Editing a minibinder against bacterial lysine 2,3-aminomutase

Target sequence: MIHFEHPDEITRQTVEAVRKLRSIGTICFSQSVFLKGVNDSYETLYKLFSRLVEIGIKPYYLFRCDPVKGAEHFIVDIKKEIEITTKLRASLSGLACPMYVIDVPGGSGKVPVPLNFWKYNLNTYKDFKEKHIHI

Starting binder sequence: QRARAPGMEAELRGDRLRVTVTSPVDRPVFINFFARLNDEDFSVKIIDYRNRGKLKLAVLIYFPGGSPVTYVFDVRVGSTVVVPVRRRHQ

Structure prediction before any mutation:
Amino acid sequence: MIHFEHPDEITRQTVEAVRKLRSIGTICFSQSVFLKGVNDSYETLYKLFSRLVEIGIKPYYLFRCDPVKGAEHFIVDIKKEIEITTKLRASLSGLACPMYVIDVPGGSGKVPVPLNFWKYNLNTYKDFKEKHIHI
Amino acid sequence: QRARAPGMEAELRGDRLRVTVTSPVDRPVFINFFARLNDEDFSVKIIDYRNRGKLKLAVLIYFPGGSPVTYVFDVRVGSTVVVPVRRRHQ
Repeated sequence: MIHFEHPDEITRQTVEAVRKLRSIGTICFSQSVFLKGVNDSYETLYKLFSRLVEIGIKPYYLFRCDPVKGAEHFIVDIKKEIEITTKLRASLSGLACPMYVIDVPGGSGKVPVPLNFWKYNLNTYKDFKEKHIHI
Repeated sequence: QRARAPGMEAELRGDRLRVTVTSPVDRPVFINFFARLNDEDFSVKIIDYRNRGKLKLAVLIYFPGGSPVTYVFDVRVGSTVVVPVRRRHQ
């Protein structure tokens, strides 16, 4: 896993290194973290993930920044993160769009964050009397 | 090991990382490198950027299997910071 936070981190040396790894059969993946003031825009992340795929890196994870001491100012508002990632999912190819996740402290796993594409209310269905029931 | 980008310089010596800010920045500027300490691979990302008009320096140290260890400083041109390279317990 290679860590990229901004498209300006992709250099000629980056492209050359990935090319060498791929030539011996290595599959290259990336991880990114939302960083307020650095990459917290749709345009920046679109450019990053598009360029990663172009050079042969599959964007795998996009993380919400951990709420640790000293890093609090990097934390982006969750509504903004969901808005950006919803736009990315709608505009990037499936290969270029990473999974948006929260890394659970203590190594308990990476929890996917729901996006704003869901049109169904899974907590509601019609009963046999056509009454909407919330579950 | 030494690395440079517009407006900053970095030197890793042993388990200490020294970073100097040499000019102001209008866009984020990055230094990235890979290294090994105590038979463990890690990577370092140094970001010189502005947040609400203030010049900042972030150092992210990535160890396998965990969240990065992160340091953030308020800086000005001529500032030097030194950070340790070590894992954080969770």

All structures and binding outcomes here were predicted by a computer model, not measured.

1. The binder edit V29T was expected to help binding. Neither valine nor threonine at this strand 4 position made a lasting contact with the target, so the benefit was probably indirect. Binder P28 gained packing on target V38, and binder V72 on target G70 and A71, while binder R27 lost its salt bridge to target D8 and binder Y49 left target V38. This mutant became the parent sequence.

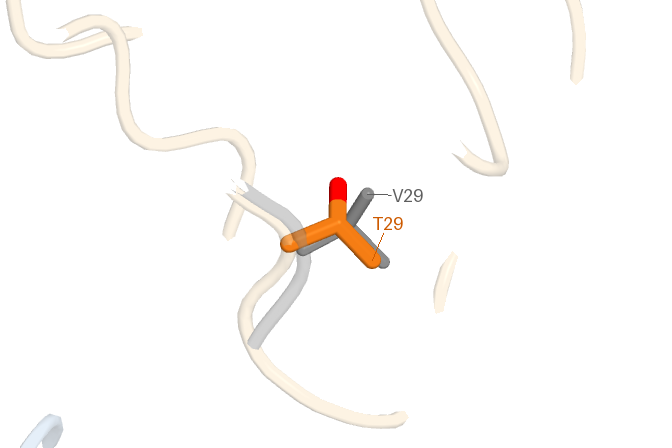
V29T, with the old side chain gray and the new one orange; target residues, blue in close-ups, are too distant to appear here. The close-ups each come from a single predicted structure, whose polar contacts are dashed; the text follows the consensus of the predictions, so the two can differ.

2. Together, F30L and A58M were predicted to diminish binding sharply. In the parent sequence, F30 on strand 4 lay against target H6, D8, E9 and V38, and A58 on strand 6 against target F74. The mutant could not be placed reliably, so a lost aromatic surface and crowding by methionine were only possible explanations.

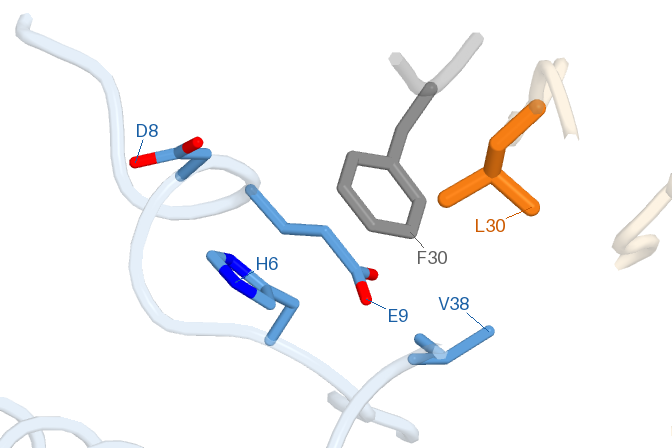
F30L, with target H6, D8, E9 and V38.

3. The mutant carrying F30E, S43T and V72I was far less likely to bind, by the model. Binder E30 put a negative charge beside target E9, a plausible source of repulsion. On strand 5, T43 only grazed target H3, as serine had, while I72 on strand 7 merely brushed target L35, C65 and A71. The binder shifted, and its N32 lost a hydrogen bond to target E9.

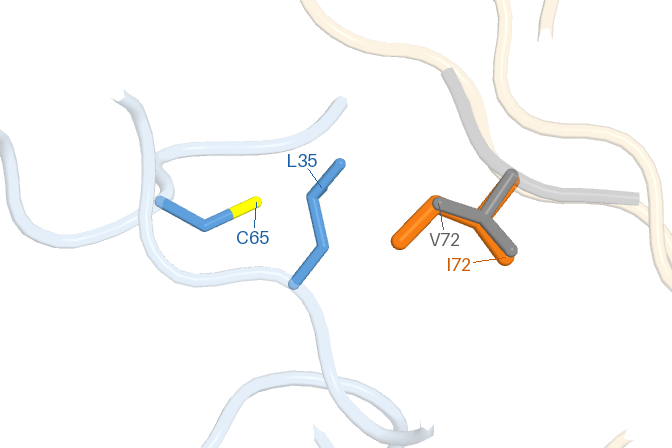
V72I, with target L35 and C65 and the old binder laid onto the new pose.

4. P28K, F30V and Y62R were predicted to be strongly deleterious. They replaced a loop proline resting on target V38, the ring at position 30, and a strand 6 tyrosine that packed against target H3 and hydrogen-bonded to target E5. Losing two aromatic side chains may have mattered, but no trustworthy structure emerged to check this.

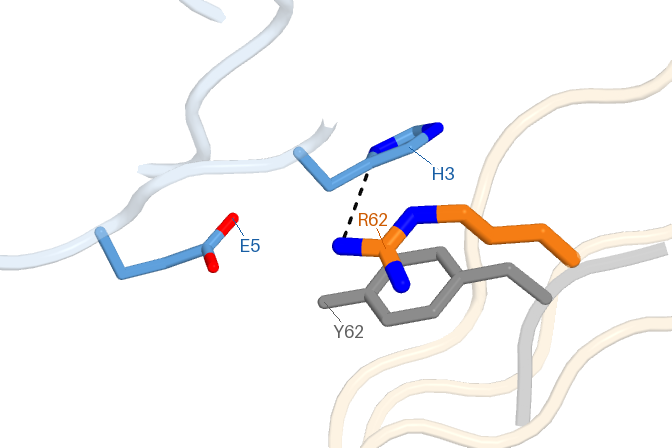
Y62R, with target H3 and E5.

5. Combining P28I, F30L and A58R was expected to hurt binding badly. The ring at position 30 was again removed, and a long, charged arginine replaced the small alanine beside target F74. Either could have spoiled the packing, although the binder's placement was too uncertain to tell.

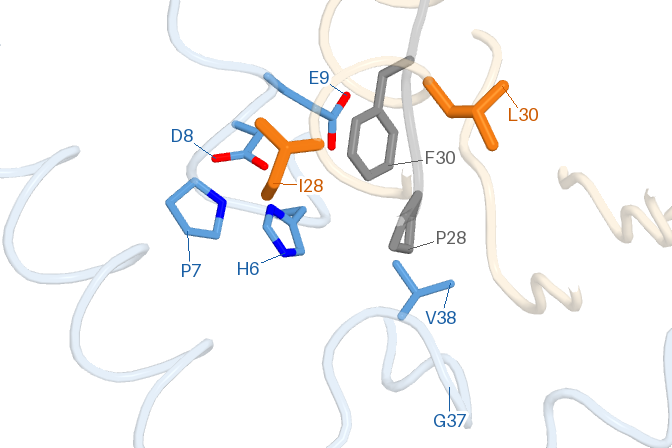
F30L and P28I laid onto the earlier design's pose, with target H6, P7, D8, E9, G37 and V38.

6. With F30H, K45L and R88T, predicted binding was greatly diminished, and the model found no convincing arrangement. Binder K45 on strand 5 had formed a salt bridge with target E9 and a hydrogen bond to the backbone of target H3; a leucine side chain could supply neither. Loop residue R88 had no stable contact in this parent sequence, so the other two edits were the likelier causes.

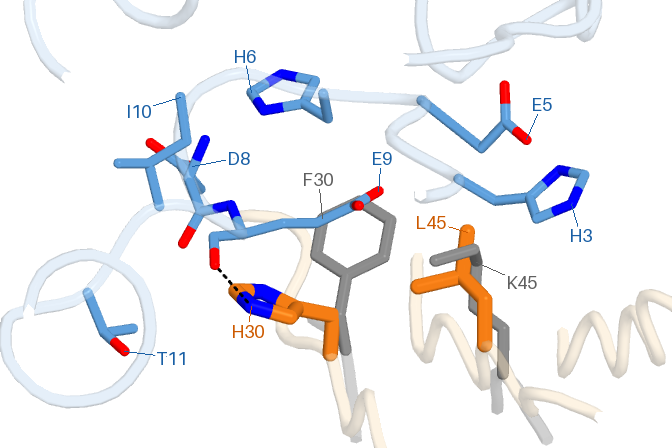
F30H and K45L, with target H3, E5, H6, D8, E9, I10 and T11.

7. S67A, V72L and T80I were predicted to boost binding. The loop serine had only skimmed target D66 and D103, whereas A67 packed against target F63 and D103 and hydrogen-bonded to D103 through its own backbone. Binder L72 reached target P67 and F74 in place of G70 and A71, while I80 on strand 8 made no lasting contact. The binder shifted, and better nonpolar packing at positions 67 and 72 plausibly explained the gain. All three edits were carried forward.

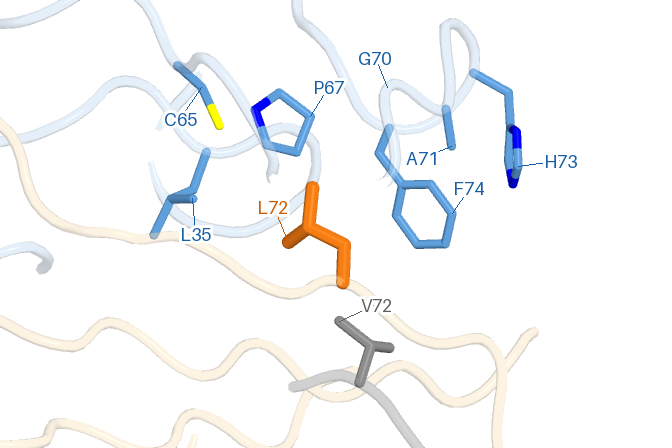
V72L, with target L35, C65, P67, G70, A71, H73 and F74.

8. K45F, K56R and L72Y made binding much less likely, by the model. Phenylalanine removed the positive charge paired with target E9, and tyrosine may have been too bulky for leucine's place against target P67 and F74. Binder K56 on strand 6 had made only glancing contacts. Without a dependable structure of the mutant, these explanations remained tentative.

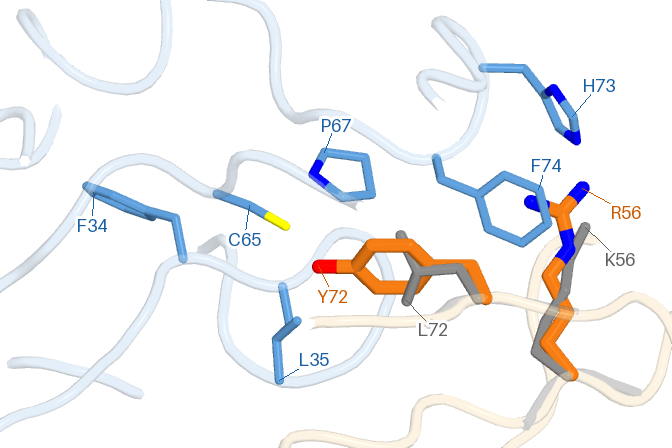
L72Y and K56R laid onto the earlier design's pose, with target F34, L35, C65, P67, H73 and F74.

9. The pair A67P and L72M was predicted to be neutral. The new proline still lay against target D103, but lacked the contact with target F63 and the backbone hydrogen bond. Methionine kept target F74 and gave up target P67. New packing of binder T70 on target P67, and of binder F30 on target D8, may have compensated. The parent sequence was retained.

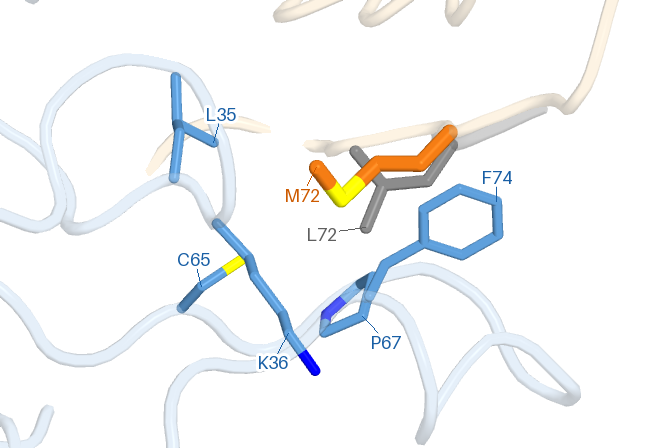
L72M, with target L35, K36, C65, P67 and F74.

10. For T70M with L72Y, the prediction was severely deleterious. Binder T70 on strand 7 had rested on target C65 and shared a backbone hydrogen bond with target V68. Two larger side chains might have prevented this strand's close approach, but the mutant had no reliable placement to confirm it.

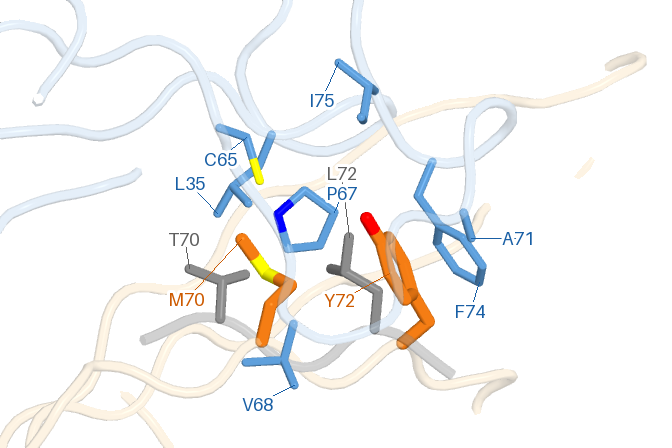
T70M and L72Y laid onto the earlier design's pose, with target L35, C65, P67, V68, A71, F74 and I75.

11. P24D, D48L and R52E were predicted to be beneficial. Loop position 24 and strand 5 position 48 had no persistent target contact before or after. Reversing the charge at loop position 52 turned an unengaged arginine into a glutamate that formed a salt bridge with target K36, and binder K56 gained packing on target F74. The charge pair was an attractive explanation, though it was not tested alone. All three edits entered the parent sequence.

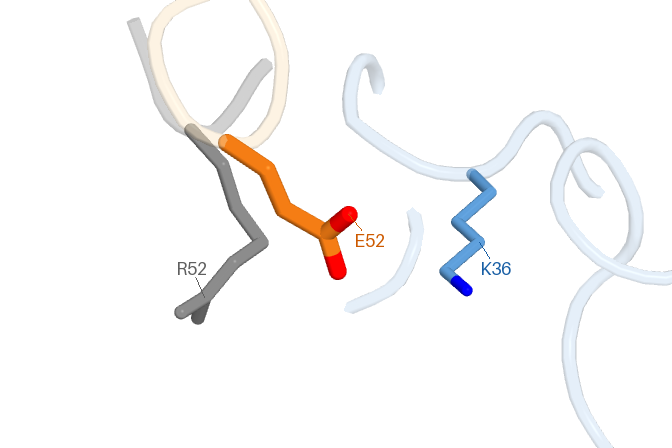
R52E, with target K36.

12. On its own, F30L was expected to hurt binding greatly. Phenylalanine had covered target H6 and E9; leucine touched D8 and E9 but no longer H6. Farther away, binder L60 lost target V33, and binder T70 lost its backbone hydrogen bond with target V68. This single edit suggested that hydrophobicity was insufficient here and that the broad phenyl ring mattered, consistent with every earlier mutant that replaced it.

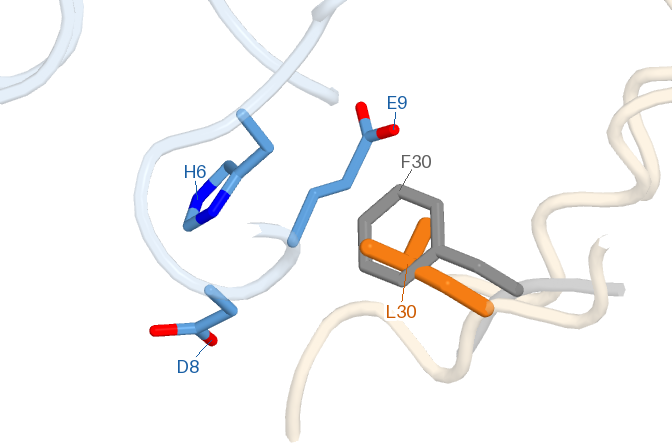
F30L, with target H6, D8 and E9.

13. The mutant with F34P and F73R was more likely to bind, by the model. Position 34 on strand 4 made no lasting contact either way, and position 73 on strand 7 exchanged packing on target K69 for faint contact with target V68 and F74. These local changes did not explain the gain. It may have come from hydrogen bonds gained elsewhere, from binder N32 to target E9 and from binder R88 to the backbone of target P67. Both edits were kept.

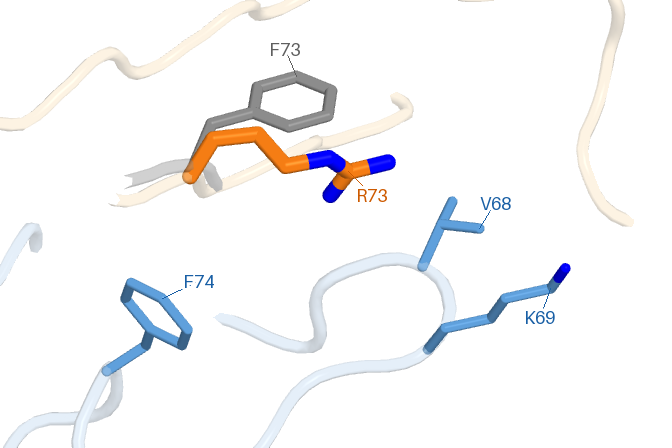
F73R, with target V68, K69 and F74.

14. Y62E, A67L and D74W were predicted to diminish binding substantially. Binder E62 still touched target H3, but replaced a hydrogen bond to target E5 with a nearby like charge, probably an unfavorable exchange. Binder L67 added contact with target V33 but lost the backbone hydrogen bond to target D103. On strand 7, W74 lay against target F74, as aspartate had.

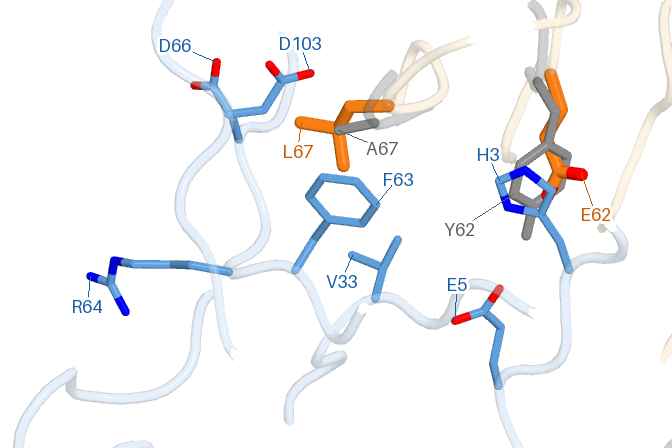
A67L and Y62E, with target H3, E5, V33, F63, R64, D66 and D103.

15. Introducing Y49L, P68M and D74W was expected to be very deleterious. Binder Y49 on strand 5 had covered target G37 and V38, which the shorter leucine scarcely reached. Loop residue M68 preserved contact with target V33, but W74 lost target F74. The binder moved and its E52 salt bridge with target K36 broke, so the cost may have been spread across the interface.

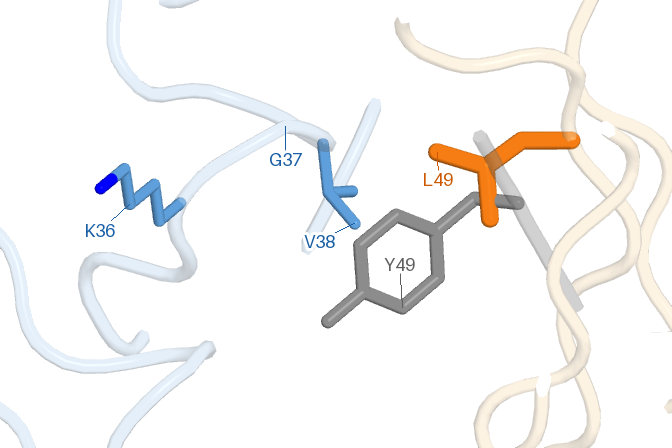
Y49L, with target K36, G37 and V38.

16. Y71M, D74I and R88Y left the mutant far less likely to bind, by the model. In the parent sequence, R88 now formed a salt bridge with target D66 and hydrogen bonds to the backbone of target D66 and P67; tyrosine held no stable contact. On strand 7, M71 lost target V68, and I74 touched target H73 rather than F74. The binder also shifted, and the missing arginine network was a plausible contributor.

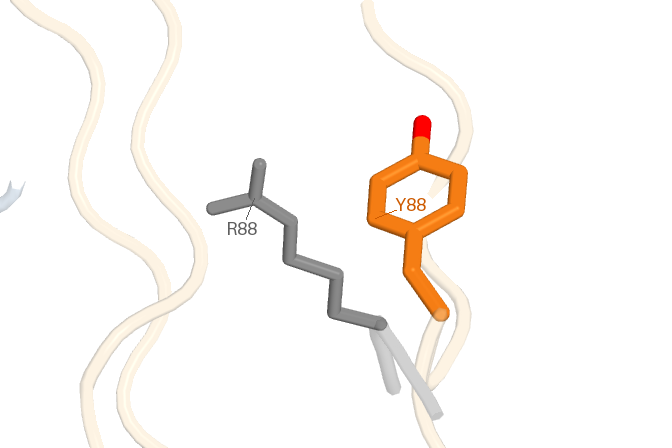
R88Y, with the old binder laid onto the new pose and no target residue near enough to draw.

17. T70V, Y71V and R88F were expected to hurt binding severely. Binder V70 kept its packing on target C65 and P67 but lost the backbone hydrogen bond with target V68. Neither V71 nor F88 engaged the target steadily. As in the previous mutant, binder Y71 and R88 were removed together, so their contributions could not be separated.

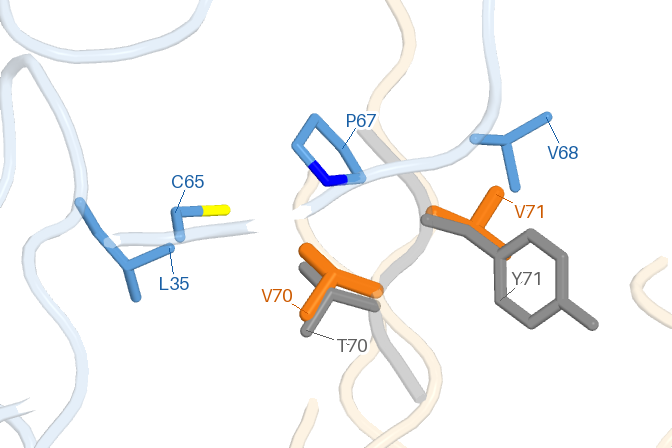
T70V and Y71V, with target L35, C65, P67 and V68.

The best design was mutant 13, predicted to be far more likely to bind than the starting binder. It carried V29T, S67A, V72L, T80I, P24D, D48L, R52E, F34P and F73R.

Final binder sequence: QRARAPGMEAELRGDRLRVTVTSDVDRPTFINFPARLNDEDFSVKIILYRNEGKLKLAVLIYFPGGAPVTYLRDVRVGSIVVVPVRRRHQ

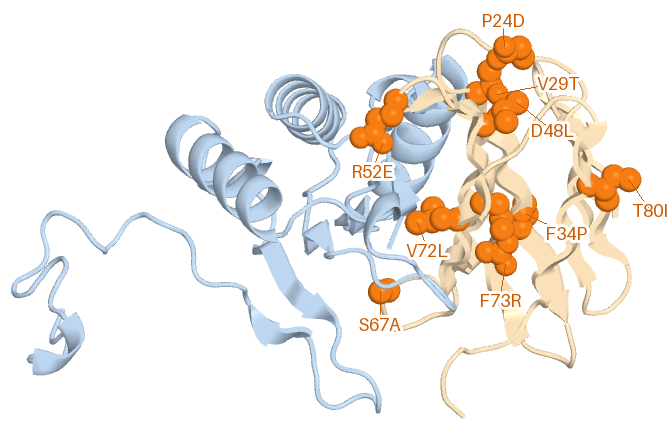
The final complex, with the target pale blue, the binder pale orange and side chains that differ from the start as orange spheres.

Against target H3, E5, H6 and E9, the predictions favored aromatic rings, hydrogen-bond donors and a positive charge, supplied by binder F30, Y62, N32 and K45. The case for F30 was firmest, since it was also edited alone. Beside target K36, G37 and V38, they favored an acid at binder position 52 and tyrosine at 49. Along target C65 to V68, they favored binder T70 with its backbone hydrogen bond, aromatic Y71, and R88 paired with target D66. A compact alanine or proline at binder position 67 suited target D103, and leucine or methionine at 72 suited target F74.

The predictions argued against replacing binder F30, placing acids at binder positions 30 or 62 beside the target's glutamates, removing the charges of binder K45 or R88, and putting tyrosine at 72. Apart from the first, these warnings came from combined edits and remained inferences.